The site on this DUF7662 domain-containing protein from Brevundimonas poses a problem of mixed chemistry. Basic and acidic side chains lie close together, next to a loop that offers hydrophobic side chains and exposed backbone. A binder has to reconcile these surfaces while competing with water for the polar groups.

The target sequence is: MAKYEPLARYLRRQKAAEVELSFRDIERIVGGLLPKASSDPKWWRAEDAPSALPQQRAFAQAGYVPESQLKAERVRFVRASTRNPTAPDARAD

The starting design, a helical minibinder of 85 residues, is: SNEEQRMVKILRKKALKILKKLIPLGDEDARDYYNGLDKELAATPADDQLQFLQLKVDRYSWVLEIQQAKERARKLGGGAAAANQ

This is the structural model for those sequences.
Amino acid sequence: MAKYEPLARYLRRQKAAEVELSFRDIERIVGGLLPKASSDPKWWRAEDAPSALPQQRAFAQAGYVPESQLKAERVRFVRASTRNPTAPDARAD
Amino acid sequence: SNEEQRMVKILRKKALKILKKLIPLGDEDARDYYNGLDKELAATPADDQLQFLQLKVDRYSWVLEIQQAKERARKLGGGAAAANQ
Repeated sequence: MAKYEPLARYLRRQKAAEVELSFRDIERIVGGLLPKASSDPKWWRAEDAPSALPQQRAFAQAGYVPESQLKAERVRFVRASTRNPTAPDARAD
Repeated sequence: SNEEQRMVKILRKKALKILKKLIPLGDEDARDYYNGLDKELAATPADDQLQFLQLKVDRYSWVLEIQQAKERARKLGGGAAAANQ
């Protein structure tokens, strides 16, 4: 939580429905390297639960759901209020 | 190309050097990247290896600059903070 608090604060200040950041941008905001585990898409899930990872709670509490673009080393943050979080991937047109 | 292969070797060494500097600054994630870089590079298609390393060097260099600035501030502020501590 503490490491990702600057990112959560940055996201809470955004008014846009979608915010796209590079991993470089995120590392600048948090002041440290993203962990190797961030190469796994599951690391980027927004989740506010006791078993959730610190960054996952930070995303959820900031009101954004990350959509990682791992090859490009970028993340698109989508405001949770404008997103259907339960839509399966197979339903993408 | 021979020049592209030479640049890959240079950037590989640069990336490892930066990560090696980050480890004692307390970035525990740097050790994982240091230990895994050659495996990730070998798994990267040859045509993409230069771009792969350019991206890694850019990210690691930026973080090193930030962490070194924090360390300098901590040591200078640590003189004042040592009076606090």

All structures and binding changes here come from computation on predicted interfaces, and none is measured. At the start, helix 2 of the binder and the loop before it meet the target loop around L33, while helix 3 runs past target R24, E27, R28 and E73. Each step makes one change to the parent sequence, meaning the best design so far, and is judged against it.

The first step is R59M, in helix 3, and it is expected to reduce affinity sharply. The arginine lies against target F23, R24 and E73 and forms salt bridges with target E27 and E73. Methionine is long and flexible but uncharged. The variant cannot be placed reliably on the target, so blaming the lost ion pairs is an inference from the parent sequence.

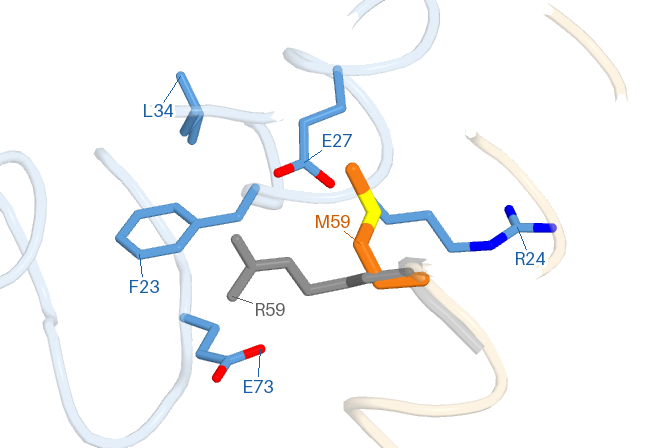
R59M laid onto the parent pose, with the old side chain in gray, the new one in orange, and target F23, R24, E27, L34 and E73 in blue. Dashes in these pictures mark polar contacts in a single prediction; only those that persist from model to model count as bonds in the text.

A30I, in helix 2, is predicted to be harmless but no help. Alanine only grazes target L33, whereas isoleucine rests against it, and helix 3 picks up contacts with target K71, A72 and E73. However, binder D27 lets go of target L33, and binder D29 loses its salt bridge to target K3. These gains and losses may cancel, and alanine stays.

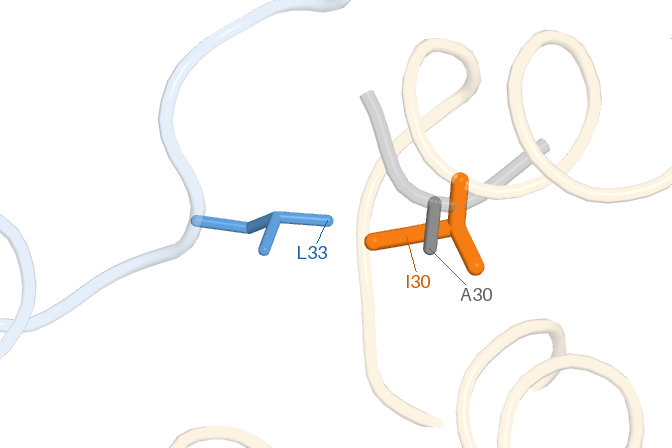
A30I beside target L33.

For R59Y, the predicted effect is strongly negative. Again no dependable bound arrangement emerges. Tyrosine offers bulk and a hydroxyl, but a rigid, neutral ring is presumably a poor substitute for the guanidinium that pairs with target E27 and E73.

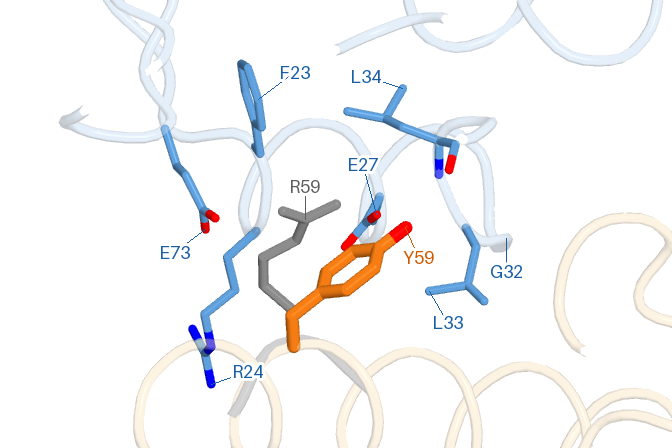
R59Y laid onto the parent pose, among target residues including F23, R24, E27 and E73.

D27E, in the binder loop before helix 2, is expected to enhance affinity. Like aspartate, glutamate touches target L33 and hydrogen-bonds to its backbone, while elsewhere binder I66 loses contact with target R28. The extra methylene might allow a more relaxed geometry, but the contacts themselves do not explain the gain. D27E enters the parent sequence.

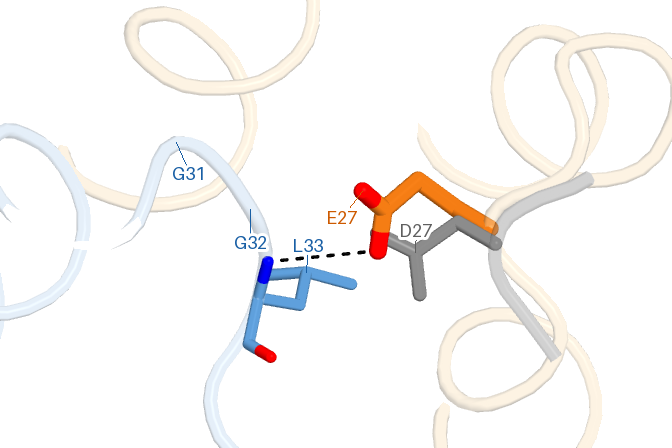
D27E next to target G31, G32 and L33.

With L55K, in helix 3, the design is expected to be a weaker binder. Leucine sits against target E73, whereas lysine only skims target K71, A72 and E73 and forms no salt bridge. Binder E27 also loses its packing against target L33. A nearby acid might seem to invite a positive charge, but this position appears to depend more on close nonpolar contact.

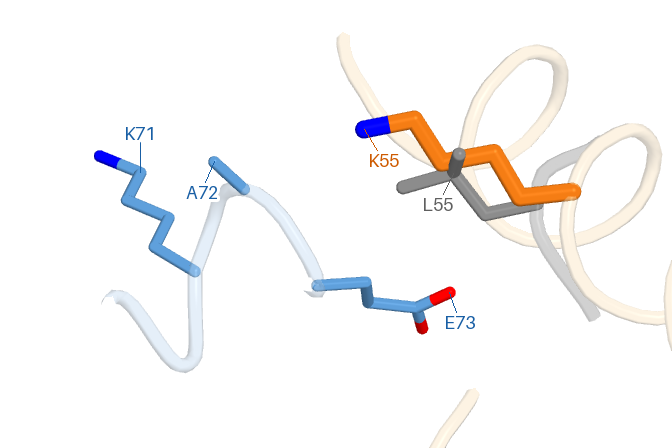
L55K with target K71, A72 and E73.

D29L, in helix 2, is predicted to be very harmful. Leucine keeps the aspartate's contacts with target L33 and P35 but cannot make its salt bridge to target K3. Further off, binder D32 leaves target K36, and binder D58 loses its ion pair with target R24. The penalty may reflect this wider disturbance, so it cannot be assigned to the local charge alone.

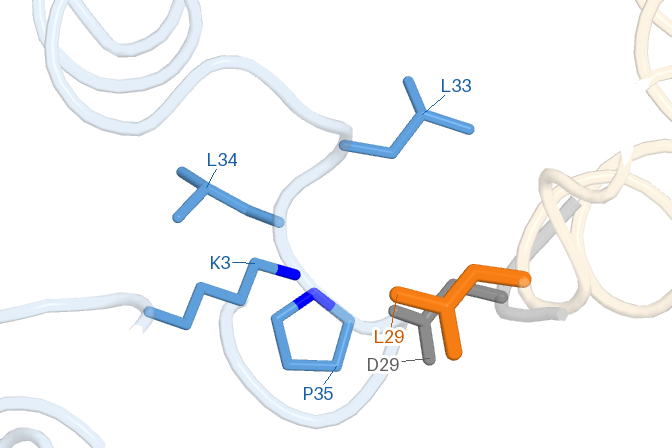
D29L with target K3, L33, L34 and P35.

Next comes Y33H, also in helix 2, and the predicted effect is positive. Tyrosine covers target L33, P35 and K36 and hydrogen-bonds to the backbone of target L34 and P35. Histidine keeps these interactions except those with P35, and a salt bridge from binder E40 to target K36 also goes. The smaller polar ring may fit the loop more comfortably, though the contacts alone do not account for the improvement. Y33H is carried forward with D27E.

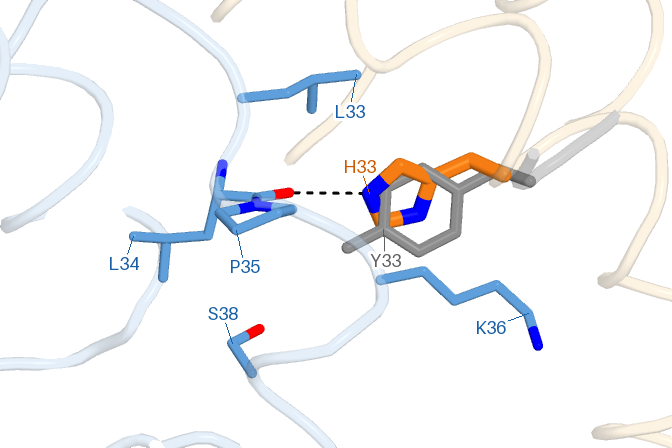
Y33H against target L33, L34, P35, K36 and S38.

E27W, back in the binder loop, is expected to reduce affinity. Glutamate lies along target G32 and L33 and hydrogen-bonds to the L33 backbone, while tryptophan retains only the contact with G32. Aspartate and glutamate both make that bond, which suggests that a partner for the backbone is worth more here than a large hydrophobic surface.

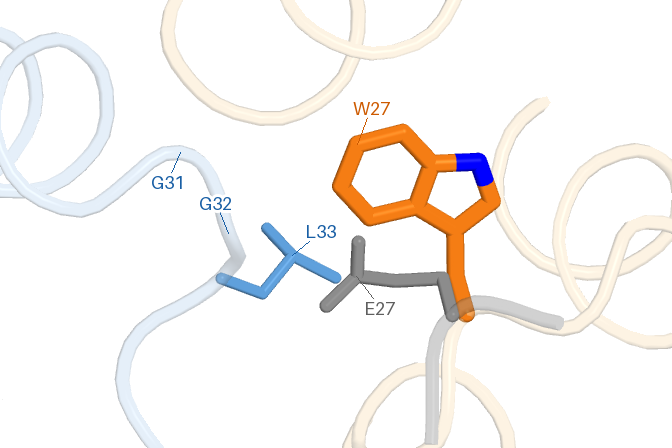
Binder E27W beside target G31, G32 and L33.

The step to D48L, early in helix 3, is predicted to be harmful. Aspartate rests against target K71 and pairs with its charge. Leucine finds no lasting contact with the target, and binder K56 stops packing against target E73. The ion pair probably helps secure this end of the helix.

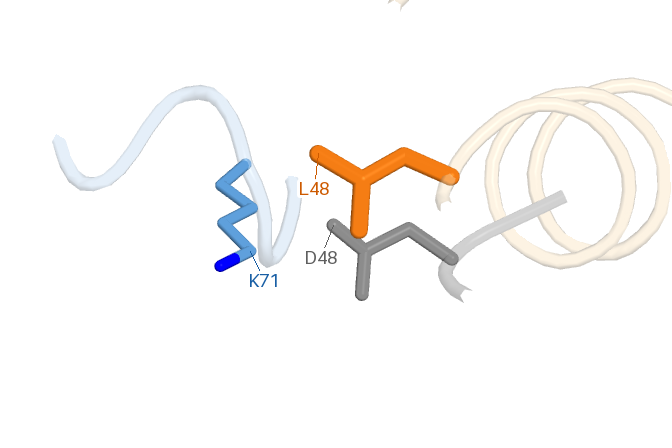
D48L near target K71.

Further along helix 3, D58L gives what is expected to be a much weaker binder. Aspartate forms a salt bridge with target R24, and the leucine variant has no trustworthy placement. A hydrophobic side chain may be ill suited to these charged surroundings, but whether the missing bridge itself causes so large a drop is unclear.

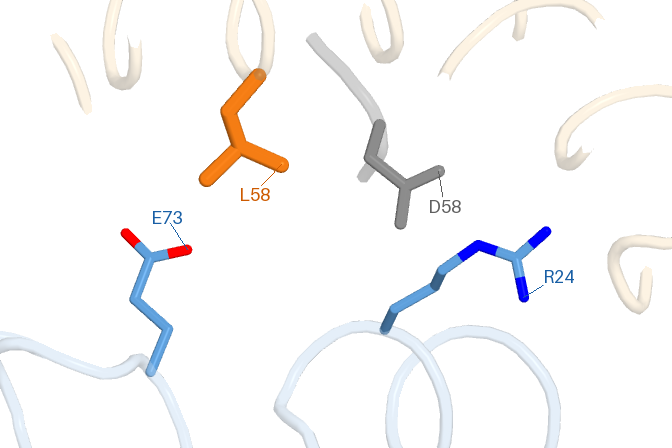
D58L laid onto the parent pose, with target R24 and E73.

G36E, in helix 2, is expected to leave affinity about where it is. Glycine hardly reaches target K36, whereas glutamate lies against it, and binder E40 regains its salt bridge to the same lysine. Such interactions may do little more than replace those with water. The parent sequence keeps glycine.

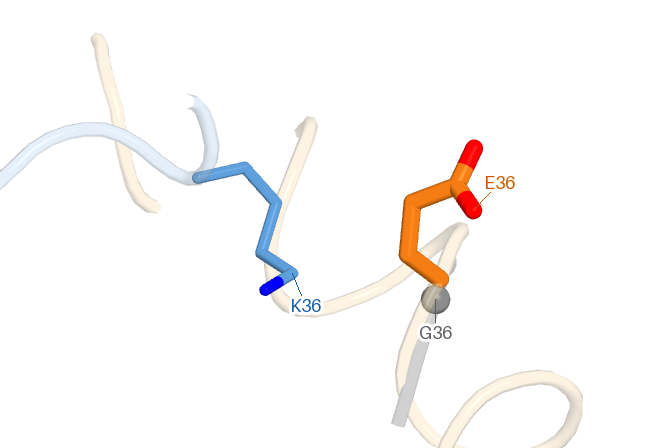
Binder G36E beside target K36.

D29L is now made in the current parent sequence, and here it is predicted to be harmless. The salt bridge to target K3 disappears again, leucine touches target L33 and P35, and binder K56 loses its packing against target E73. The only sequence difference from the earlier attempt is Y33H, so the cost of leucine seems to depend on that neighbor a helical turn away. With nothing gained, aspartate stays.

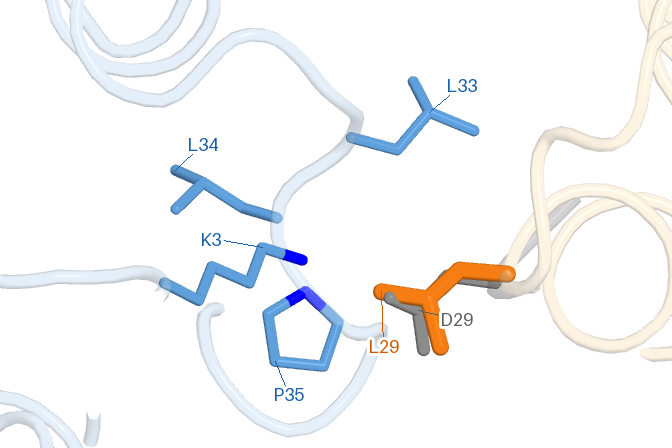
D29L shown with target K3 and loop residues L33, L34 and P35.

W62T, in helix 3, is predicted to be helpful. Tryptophan leans on target R24 and R28, and the much smaller threonine keeps those contacts while adding a hydrogen bond to R24. Binder I66 now reaches target G31, although binder D58 loses its salt bridge to target R24, so that bridge is evidently dispensable here. A compact hydroxyl-bearing residue plausibly lets the helix settle better against the arginines. W62T joins the parent sequence.

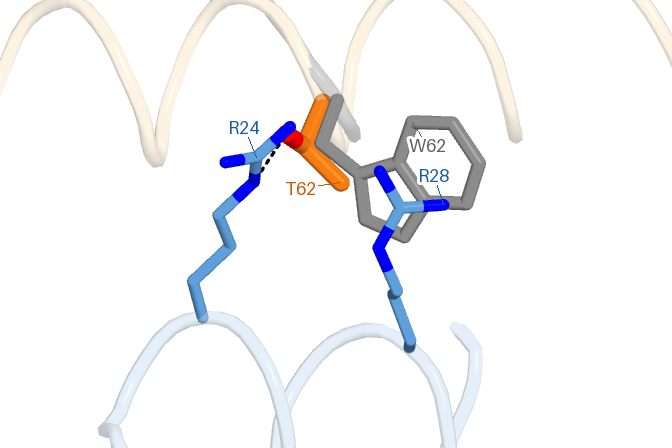
W62T with target R24 and R28.

For D29A, the predicted effect is neutral. Alanine gives up the salt bridge to target K3 and the contact with target P35, touching target L33 instead. This supports the view that binder position 29 needs no charge once binder H33 is present. The change is not kept.

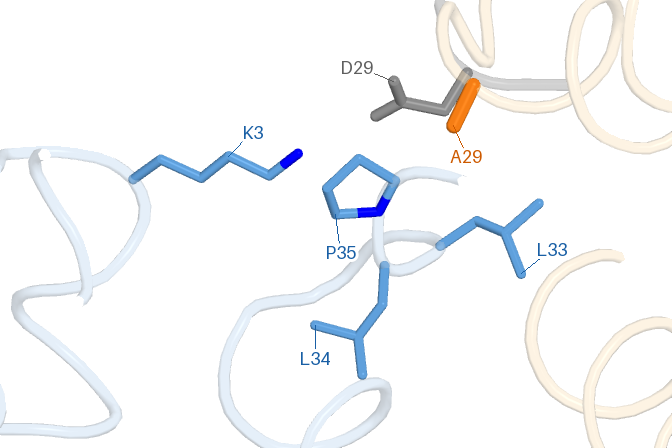
D29A near target K3, L33, L34 and P35.

R59K is expected to reduce affinity greatly. Arginine is nestled against target F23, R24, E27 and E73, pairing with the glutamates, while lysine merely touches target E27 and makes no salt bridge. Binder D48 also parts from target K71, and binder L55 from target A72. A new ion pair between binder E27 and target K3 does not compensate. Positive charge alone is apparently insufficient, probably because an amine lacks the reach and broad hydrogen-bonding edge of a guanidinium.

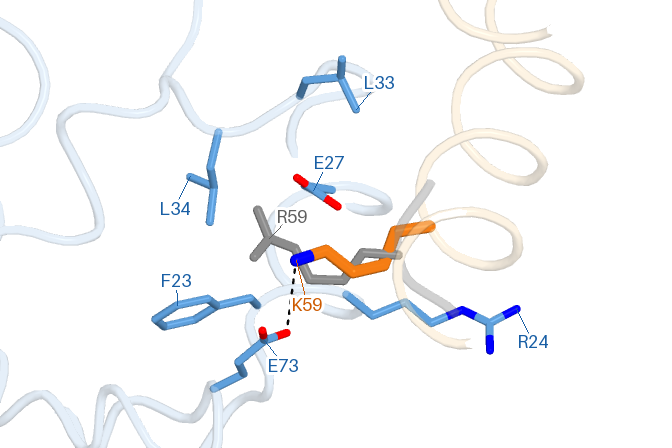
R59K among target F23, R24, E27, L33, L34 and E73.

R59E reverses the charge at the same position and is predicted to be severely harmful. No credible complex is obtained. In the parent arrangement, the new carboxylate would face target E27 and E73, so repulsion would likely add to the loss of the arginine's interactions.

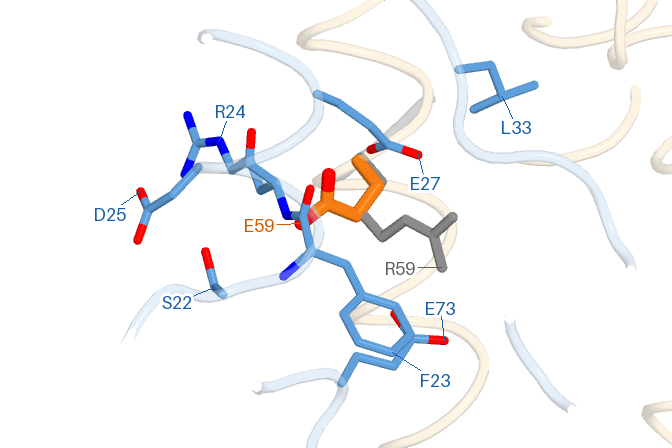
R59E laid onto the parent pose, with target residues including F23, R24, D25, E27 and E73.

With L55V, in helix 3, the predicted effect is negative. Leucine at this stage lies against target A72 and E73, but the shorter valine only brushes E73. Binder D48 loses its packing against target K71, and binder K70 its hydrogen bond to the backbone of target G31. Taken with L55K, this suggests that the position needs leucine's shape and reach as well as its hydrophobicity.

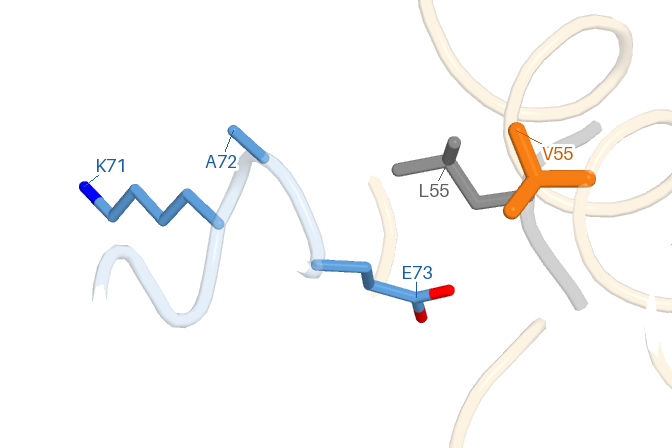
L55V beside target K71, A72 and E73.

D29E, in helix 2, is expected to make little difference to affinity. Glutamate preserves the salt bridge to target K3 and the contact with target P35, and it extends onto target L33 and L34, while binder K56 loses its packing against target E73. The broader local contact brings no predicted benefit, and the parent sequence stands.

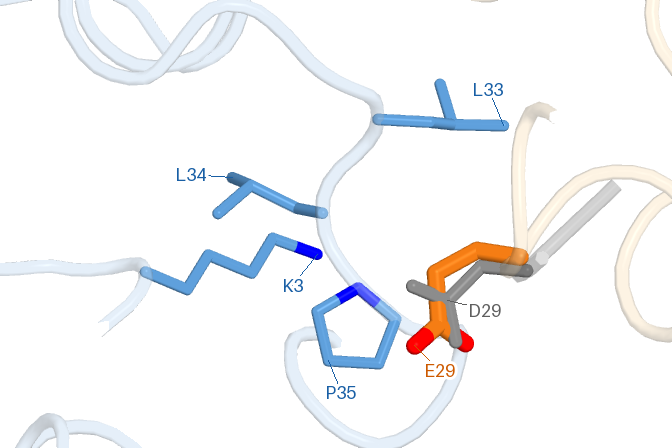
D29E with target K3, L33, L34 and P35.

The best design of the series carries D27E, Y33H and W62T. Its interface is predicted with confidence, and it is expected to be a much stronger binder than the starting design.

Its sequence is: SNEEQRMVKILRKKALKILKKLIPLGEEDARDHYNGLDKELAATPADDQLQFLQLKVDRYSTVLEIQQAKERARKLGGGAAAANQ

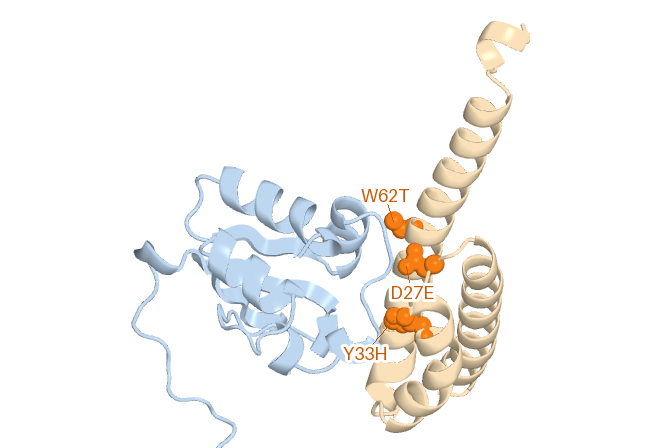
The whole final complex, with the target in pale blue, the binder in pale orange, and the side chains changed by D27E, Y33H and W62T as orange spheres.

Against this target, the predictions favor above all an arginine at binder position 59, bridging target E27 and E73. Methionine, tyrosine, glutamate and even lysine all fare far worse. Along the same helix, they favor aspartate over leucine at 48, facing target K71, and especially at 58, near target R24. Position 55 does best with a leucine that reaches target A72 and E73, and position 62 does better with a small, polar threonine than with tryptophan beside target R24 and R28.

At the target loop, the predictions favor side chains that hydrogen-bond to backbone: glutamate at binder position 27 for target L33, and histidine at binder position 33 for target L34. Binder Y60, V63, I66, Q67 and K70 also engage this loop, but their preferences are untested. Binder position 29 accepts acidic or aliphatic residues alongside H33, though leucine is costly alongside Y33, and the larger side chains tried at binder positions 30 and 36 add nothing. The changes to avoid are replacing binder R59, swapping binder L55 for valine or lysine, and trading the binder's acids at 27, 48 or 58 for hydrophobic bulk.